The target is a bacterial (S)-ureidoglycine aminohydrolase cupin domain-containing protein: MEKVKVWKPTEEEIKKAKMWPTWSKEESVFDWYYDEPEQFYVVEGEVEVTLDDGTKVSFGAGNMVWFNASVKCTWNVKKKIFKHYSIG

The starting antibody Fv, numbered sequentially along each chain, is: VH: QVQLVQSGAEVKKPGASVKVSCKASGYTFTNKLIHWVRQAPGQGLEWMGYISLDGDYIKYAQNFQDRVTMTRDTSISTAYMELSRLRSDDTAVYYCARKDPFISYPGALAYWGQGTTVTVSS VL: DIVMSQSPSSLSASVGDRVTITCKSSQSLTQYSEEGSRLAWYQQKPGKSPKLLIYWASTRASGVPDRFSGSGSGTDFTLTISSLQPEDFATYYCQQSLGGRTFGQGTKLEIK

Co-folded model of the target and the binder:
């Protein structure tokens, strides 16, 4: 089962995502566990996520990102991220 | 207005199976996970797992993994929970539940179905 | 699985009393960098579905009276009703959402 997807969203997807709550984080490195799936649209920032198998995934402004449930990872926020997100 | 409407009460014999439905309605573009929780008479709440309506994710509680099957029909926004090899101690009210689509934090089950009473008796 | 333990199992109190219910988890309910804990509180009246009161350990759900408050972090959590009302007669459950879901066994609150 795929653990993470990163894509360039359609205009309709962006309109829908902008109705979601927001979150931001300064440059930092932290561990994270996705108990539930999360989808988010990145307005600004640059992030590299390392999965527990060592796989690296990068995303930034203009990307839609989806993480599956039961994913353990490390976030490396390289530039302050601002995102709209939906969990569950 | 988010609503969860469940199928009606069921009476079953030991060894049978039961399939409970949960139809979700209301604000639909954030309607993703349906959780199942049961409550035996006079007992507490017991989480059974969840299924996504718009993806292929299922997580079963460890205690139910070998007997529970969760399915969905996305065309009618309906989740199903089937429990097999029923025993008398499976007599309970079975709830479906979901989070508020505007709450960003996990785990907050804000909307609950009305419950489906399943009675297992010989 | 994360075990949730509530205390007390039941209690009786009078209208106007301050009531405190505790919940302990077998492990910390905070992920690194989270500013809250993955802990919720529910109220359930006989014959009714559970009602969400508190999520994120201390955030009141929409429409919940401000006499209900949640506190705690890590493994120890508290639900407080600051001035008990007749409609608060119910059973209360805590629930973790760090890994799967586990409910406490419940606390039955009876009003004298």

All structures and effects described here are a model's predictions, plausible but untested by experiment.

What happens when heavy-chain Y27I, L33I and P106E are combined with light-chain S33A? Predicted affinity is about the same, so the starting design remains the parent. Heavy-chain Ile33 rests against target Glu36 and Gly88 just as leucine does. Heavy-chain position 106 lets go of target Ile87, and light-chain position 33 of target Phe30, while heavy-chain Tyr105 gains a hydrogen bond to target Glu38. The gains and losses may cancel.

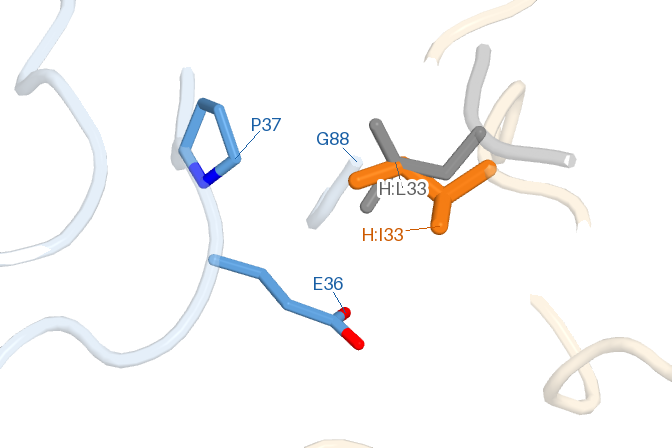
Heavy-chain L33I, with the old side chain gray, the new one orange, and target Glu36, Pro37 and Gly88 blue. Here and below, any dashes link polar atoms that lie close in one sampled model; the discussion ignores those that don't recur across predictions.

How about heavy-chain Y50I and K99Q with light-chain Y32W and G99E? Predicted binding is much stronger, and this candidate becomes the parent. In the light chain, the larger ring of Trp32 reaches both Phe30 and Trp32 of the target, and Glu99 lies against target Tyr33. The heavy-chain changes give up hydrogen bonds to the backbone of target Asp35 and Ile87, but the antibody shifts and heavy-chain Tyr57 takes over the bond to Asp35. Better coverage of the target's aromatic residues may explain the gain, though no single change can be credited.

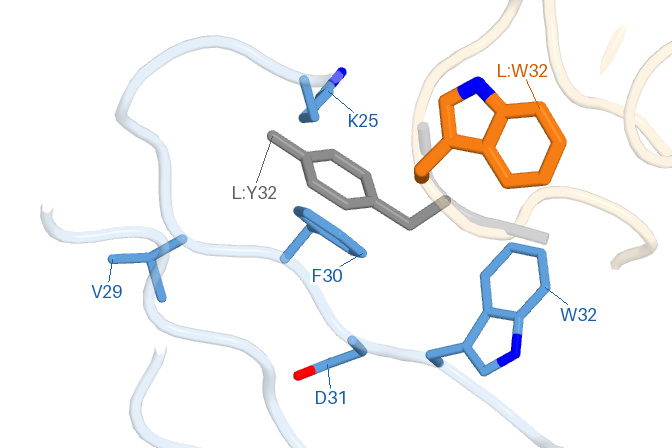
Light-chain Y32W beside target Phe30, Asp31 and Trp32.

What does heavy-chain Y105F do by itself? It is predicted to diminish binding sharply. The parent's tyrosine nestles among target Trp23, Trp32, Tyr85 and Ile87 and hydrogen-bonds to target Glu38 and Lys83. Phenylalanine lacks only the hydroxyl, yet in this candidate it holds no lasting contact, and heavy-chain Phe29 and Leu33 also lose some packing. The hydroxyl's bonds probably help secure this loop to the target.

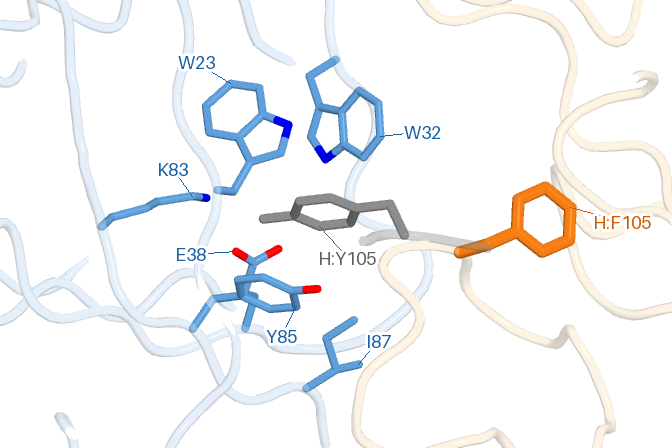
Heavy-chain Y105F among target Trp23, Trp32, Glu38, Lys83, Tyr85 and Ile87.

And if heavy-chain Y105F comes with heavy-chain K59L and light-chain G100A and R101K? Predicted affinity is far lower. In the parent, heavy-chain Lys59 and light-chain Arg101 form salt bridges with target Asp35, the arginine also pairs with target Glu36, and the backbone of light-chain Gly100 hydrogen-bonds to Asp35. Disturbing this acidic loop's partners along with the tyrosine may be too much, but the candidate cannot be placed reliably on the target, so its contacts are unknown.

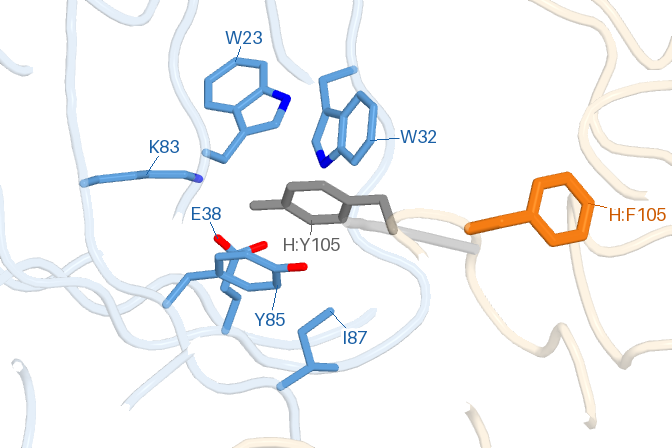
Heavy-chain Y105F, laid onto the parent's pose, with target Trp23, Glu38, Lys83 and Tyr85.

Where does heavy-chain P106S lead? It is predicted to boost binding and is carried forward in a new parent. Neither proline nor serine keeps contact with the target here, and neighboring Ser104 and Tyr105 lose hydrogen bonds to target Thr22 and Tyr85, respectively. The contacts do not explain the gain, although removing proline's backbone constraint might let the loop settle more comfortably.

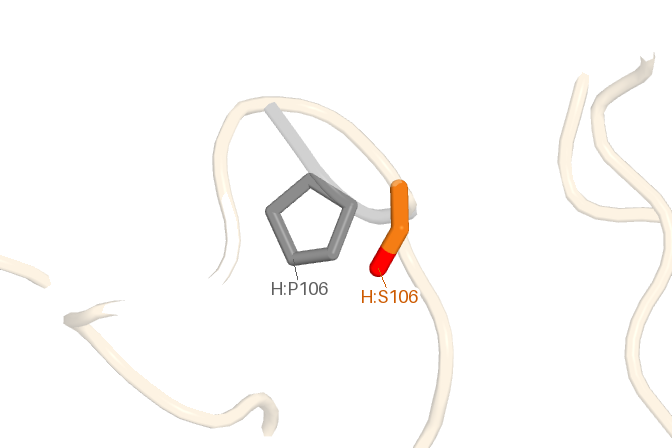
Heavy-chain P106S, with no target residue near enough to draw.

What would you expect from heavy-chain L33W and Y105H with light-chain Q31F and W32I? Predicted binding is much weaker. Heavy-chain His105 still reaches target Trp23, Trp32 and Glu38, but lacks the tyrosine's hold on Lys83, Tyr85 and Ile87. Light-chain Phe31 adds packing but cannot make glutamine's hydrogen bond to the backbone of target Tyr33. Light-chain Ile32 leaves target Phe30 and Asp31 for Trp32, and heavy-chain Trp33 leaves target Glu36 for Pro37 and Ile87. Any of these could contribute.

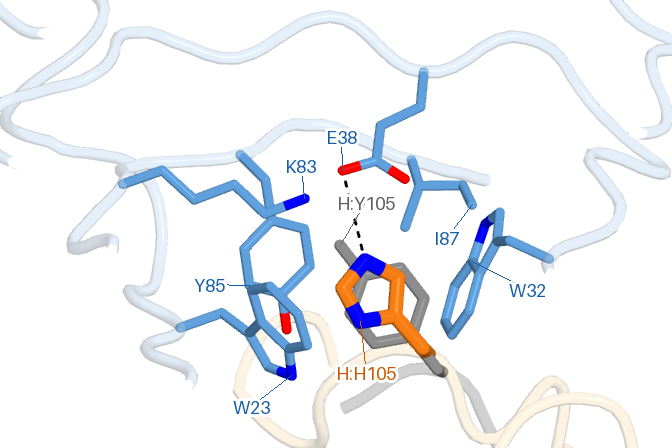
Heavy-chain Y105H among target Trp23, Trp32, Glu38 and Lys83.

How does heavy-chain L33W fare alone? Predicted affinity is far lower than the parent's. Tryptophan keeps leucine's contacts with target Glu36 and Gly88, adds Pro37 and Ile87, and gains a backbone hydrogen bond with Gly88. Meanwhile, light-chain Arg101 loses its salt bridge to target Asp35. The bulky ring may unsettle the charge pairing nearby, so extra contact at one position need not help the whole interface.

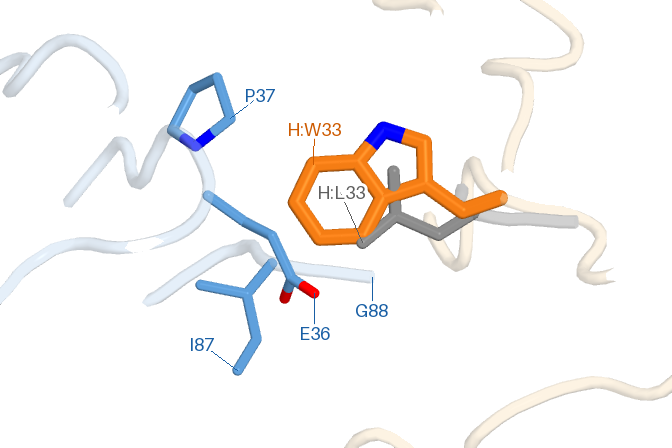
Heavy-chain L33W beside target Glu36, Pro37, Ile87 and Gly88.

What follows from heavy-chain I50Y and S104A with light-chain W32F and R101Y? Together they are predicted to diminish binding. Heavy-chain Tyr50 leans on target Glu36, and light-chain Phe32 meets target Trp23, Phe30 and Trp32. However, light-chain Tyr101 offers only a hydrogen bond to target Glu36, where arginine forms salt bridges with Asp35 and Glu36, and heavy-chain Tyr57 loses its grip on those same residues. Removing a positive charge beside this acidic pair is a plausible cause.

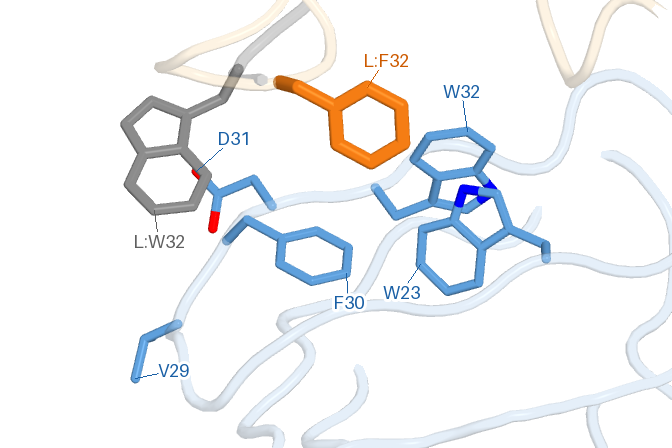
Light-chain W32F near target Trp23, Phe30 and Trp32.

What if heavy-chain Y105R is paired with light-chain Q31D? Predicted binding is far weaker. Of the tyrosine's many partners, heavy-chain Arg105 retains only target Trp32, and it forms no salt bridge with target Glu38. The shorter light-chain Asp31 loses glutamine's contacts with target Trp32 and Tyr33. A flexible, charged side chain seems a poor substitute for the tyrosine ring, though both changes may share the cost.

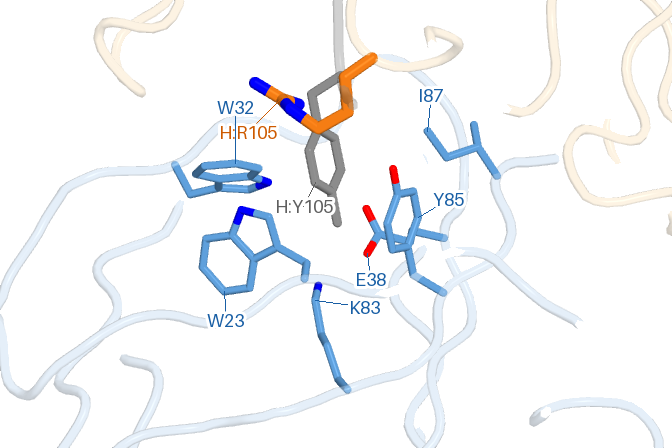
Heavy-chain Y105R among target Trp23, Trp32, Glu38 and Lys83.

What comes of light-chain E99F? Predicted affinity is essentially unchanged, and the parent keeps its glutamate. Both side chains lie against target Tyr33, which suggests that this contact depends on neither a negative charge nor an aromatic ring.

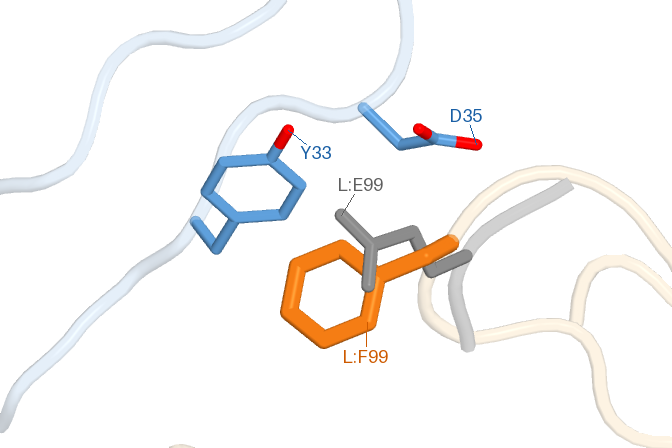
Light-chain E99F beside target Tyr33 and Asp35.

How do heavy-chain L33Y and I50V work out together? They are predicted to diminish binding greatly. The tyrosine keeps leucine's contacts, reaches target Ile87 and hydrogen-bonds to the backbone of target Pro37, while valine loses isoleucine's faint touch on target Glu36. These contacts hardly account for so large a drop. Taken with the tryptophan result, it suggests that large rings suit heavy-chain position 33 poorly, though the valine may also matter.

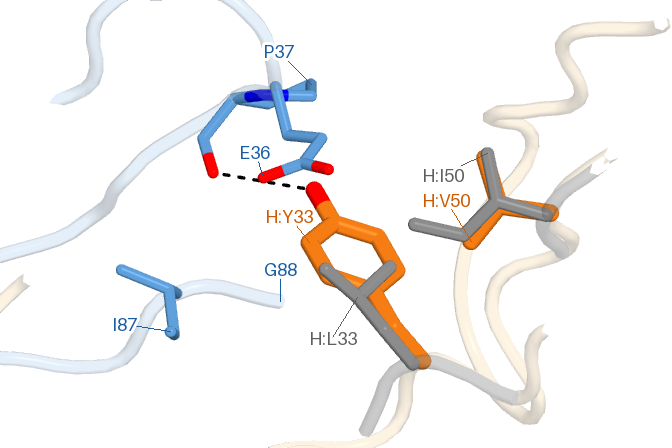
Heavy-chain L33Y and I50V with target Glu36, Pro37, Ile87 and Gly88.

What is the effect of heavy-chain Y57K? Predicted affinity is much lower. Lysine still touches target Pro37 and Ala69, but loses tyrosine's packing against Glu36 and its hydrogen bond to the Asp35 backbone. A positive charge might look attractive near these acids, yet this position appears to need the shape and hydroxyl of tyrosine.

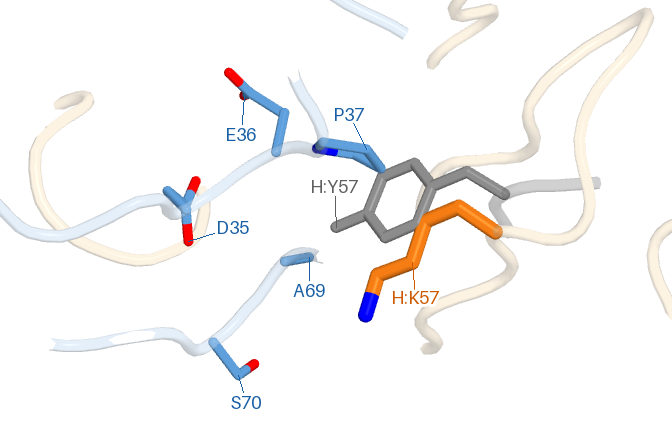
Heavy-chain Y57K beside target Asp35, Glu36, Pro37 and Ala69.

What about heavy-chain S52Y and S104E with light-chain W32R and G100V? Predicted binding is much weaker, and the modelled arrangement is too uncertain to read new contacts from. In the parent, both serines only graze the target, light-chain Trp32 covers target Phe30 and Asp31, and light-chain Gly100 bonds through its backbone to target Asp35. Larger residues may crowd the serine and glycine sites, but that is conjecture.

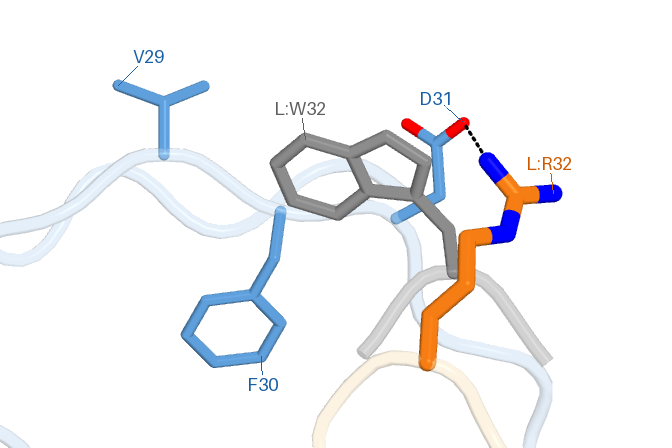
Light-chain W32R near target Val29, Phe30 and Asp31.

How does heavy-chain Y105F behave now that the parent has Ser106 beside it? Predicted affinity is again lower, though the drop is less severe. This time the ring keeps all of tyrosine's packing, and only the hydrogen bonds to target Glu38 and Lys83 disappear. That is cleaner evidence that the hydroxyl itself contributes.

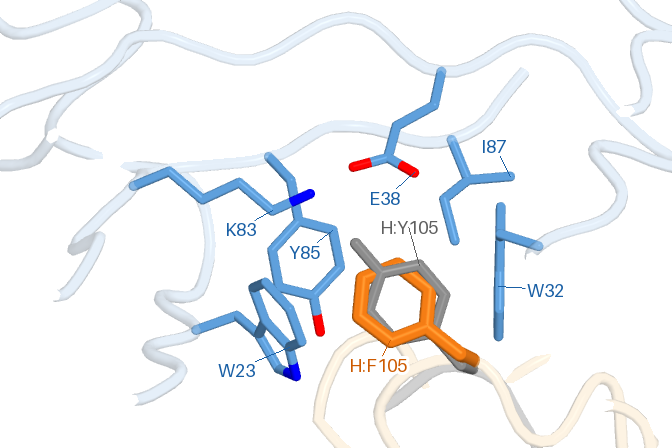
Heavy-chain Y105F with target Trp23, Trp32, Glu38, Lys83, Tyr85 and Ile87.

What results from heavy-chain S104A with light-chain W32G? Predicted binding is stronger, and the candidate replaces the parent. Heavy-chain Ala104 brushes target Trp23 and Tyr85, as lightly as serine brushes Thr22 and Tyr85. Light-chain Gly32 only skims the surface that tryptophan covers, but adjacent Gln31 gains packing against target Tyr33. Glycine may let that loop sit better, although the two changes are not separated.

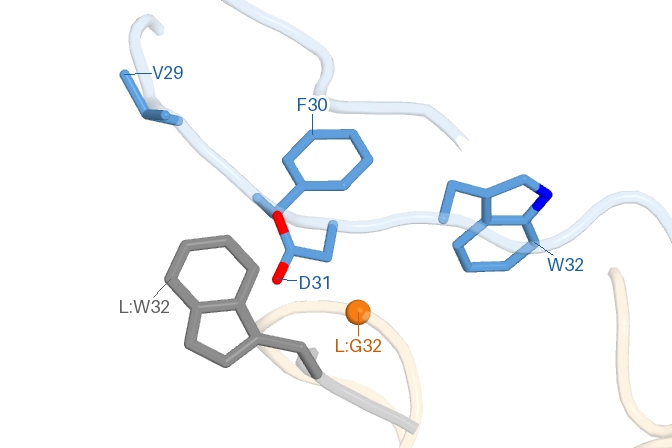
Light-chain W32G near target Val29, Phe30, Asp31 and Trp32.

This candidate is the best overall, with far higher predicted affinity than the starting design. It differs from the start by heavy-chain Y50I, K99Q, S104A and P106S and light-chain Y32G and G99E: VH: QVQLVQSGAEVKKPGASVKVSCKASGYTFTNKLIHWVRQAPGQGLEWMGIISLDGDYIKYAQNFQDRVTMTRDTSISTAYMELSRLRSDDTAVYYCARQDPFIAYSGALAYWGQGTTVTVSS VL: DIVMSQSPSSLSASVGDRVTITCKSSQSLTQGSEEGSRLAWYQQKPGKSPKLLIYWASTRASGVPDRFSGSGSGTDFTLTISSLQPEDFATYYCQQSLEGRTFGQGTKLEIK

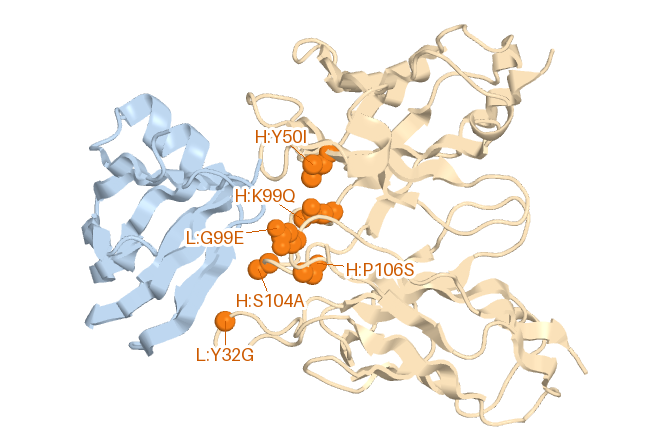
The final complex, with the target pale blue, the antibody pale orange and the changed side chains as orange spheres.

So what does this target want from a binder? The predictions favor tyrosine at heavy-chain position 105, with its ring among target Trp23, Trp32, Tyr85 and Ile87 and its hydroxyl bonded to Glu38 and Lys83. Around target Asp35 and Glu36, they favor heavy-chain Tyr57 and, on evidence from combined changes, the positive charges of heavy-chain Lys59 and light-chain Arg101 beside a small light-chain Gly100. Target Tyr33 is met by a hydrogen-bonding light-chain Gln31 and by light-chain position 99, where glutamate and phenylalanine serve about equally. Heavy-chain Phe29, Thr30 and Lys32 add backbone hydrogen bonds along target Ser86 and Ile87.

Elsewhere the predictions favor modest side chains: leucine or perhaps isoleucine at heavy-chain position 33, serine over proline at heavy-chain 106, and heavy-chain Ala104 together with light-chain Gly32. They argue against large rings at heavy-chain 33, replacing heavy-chain Tyr57 or Tyr105, and trading established hydrogen bonds or salt bridges for bulk alone.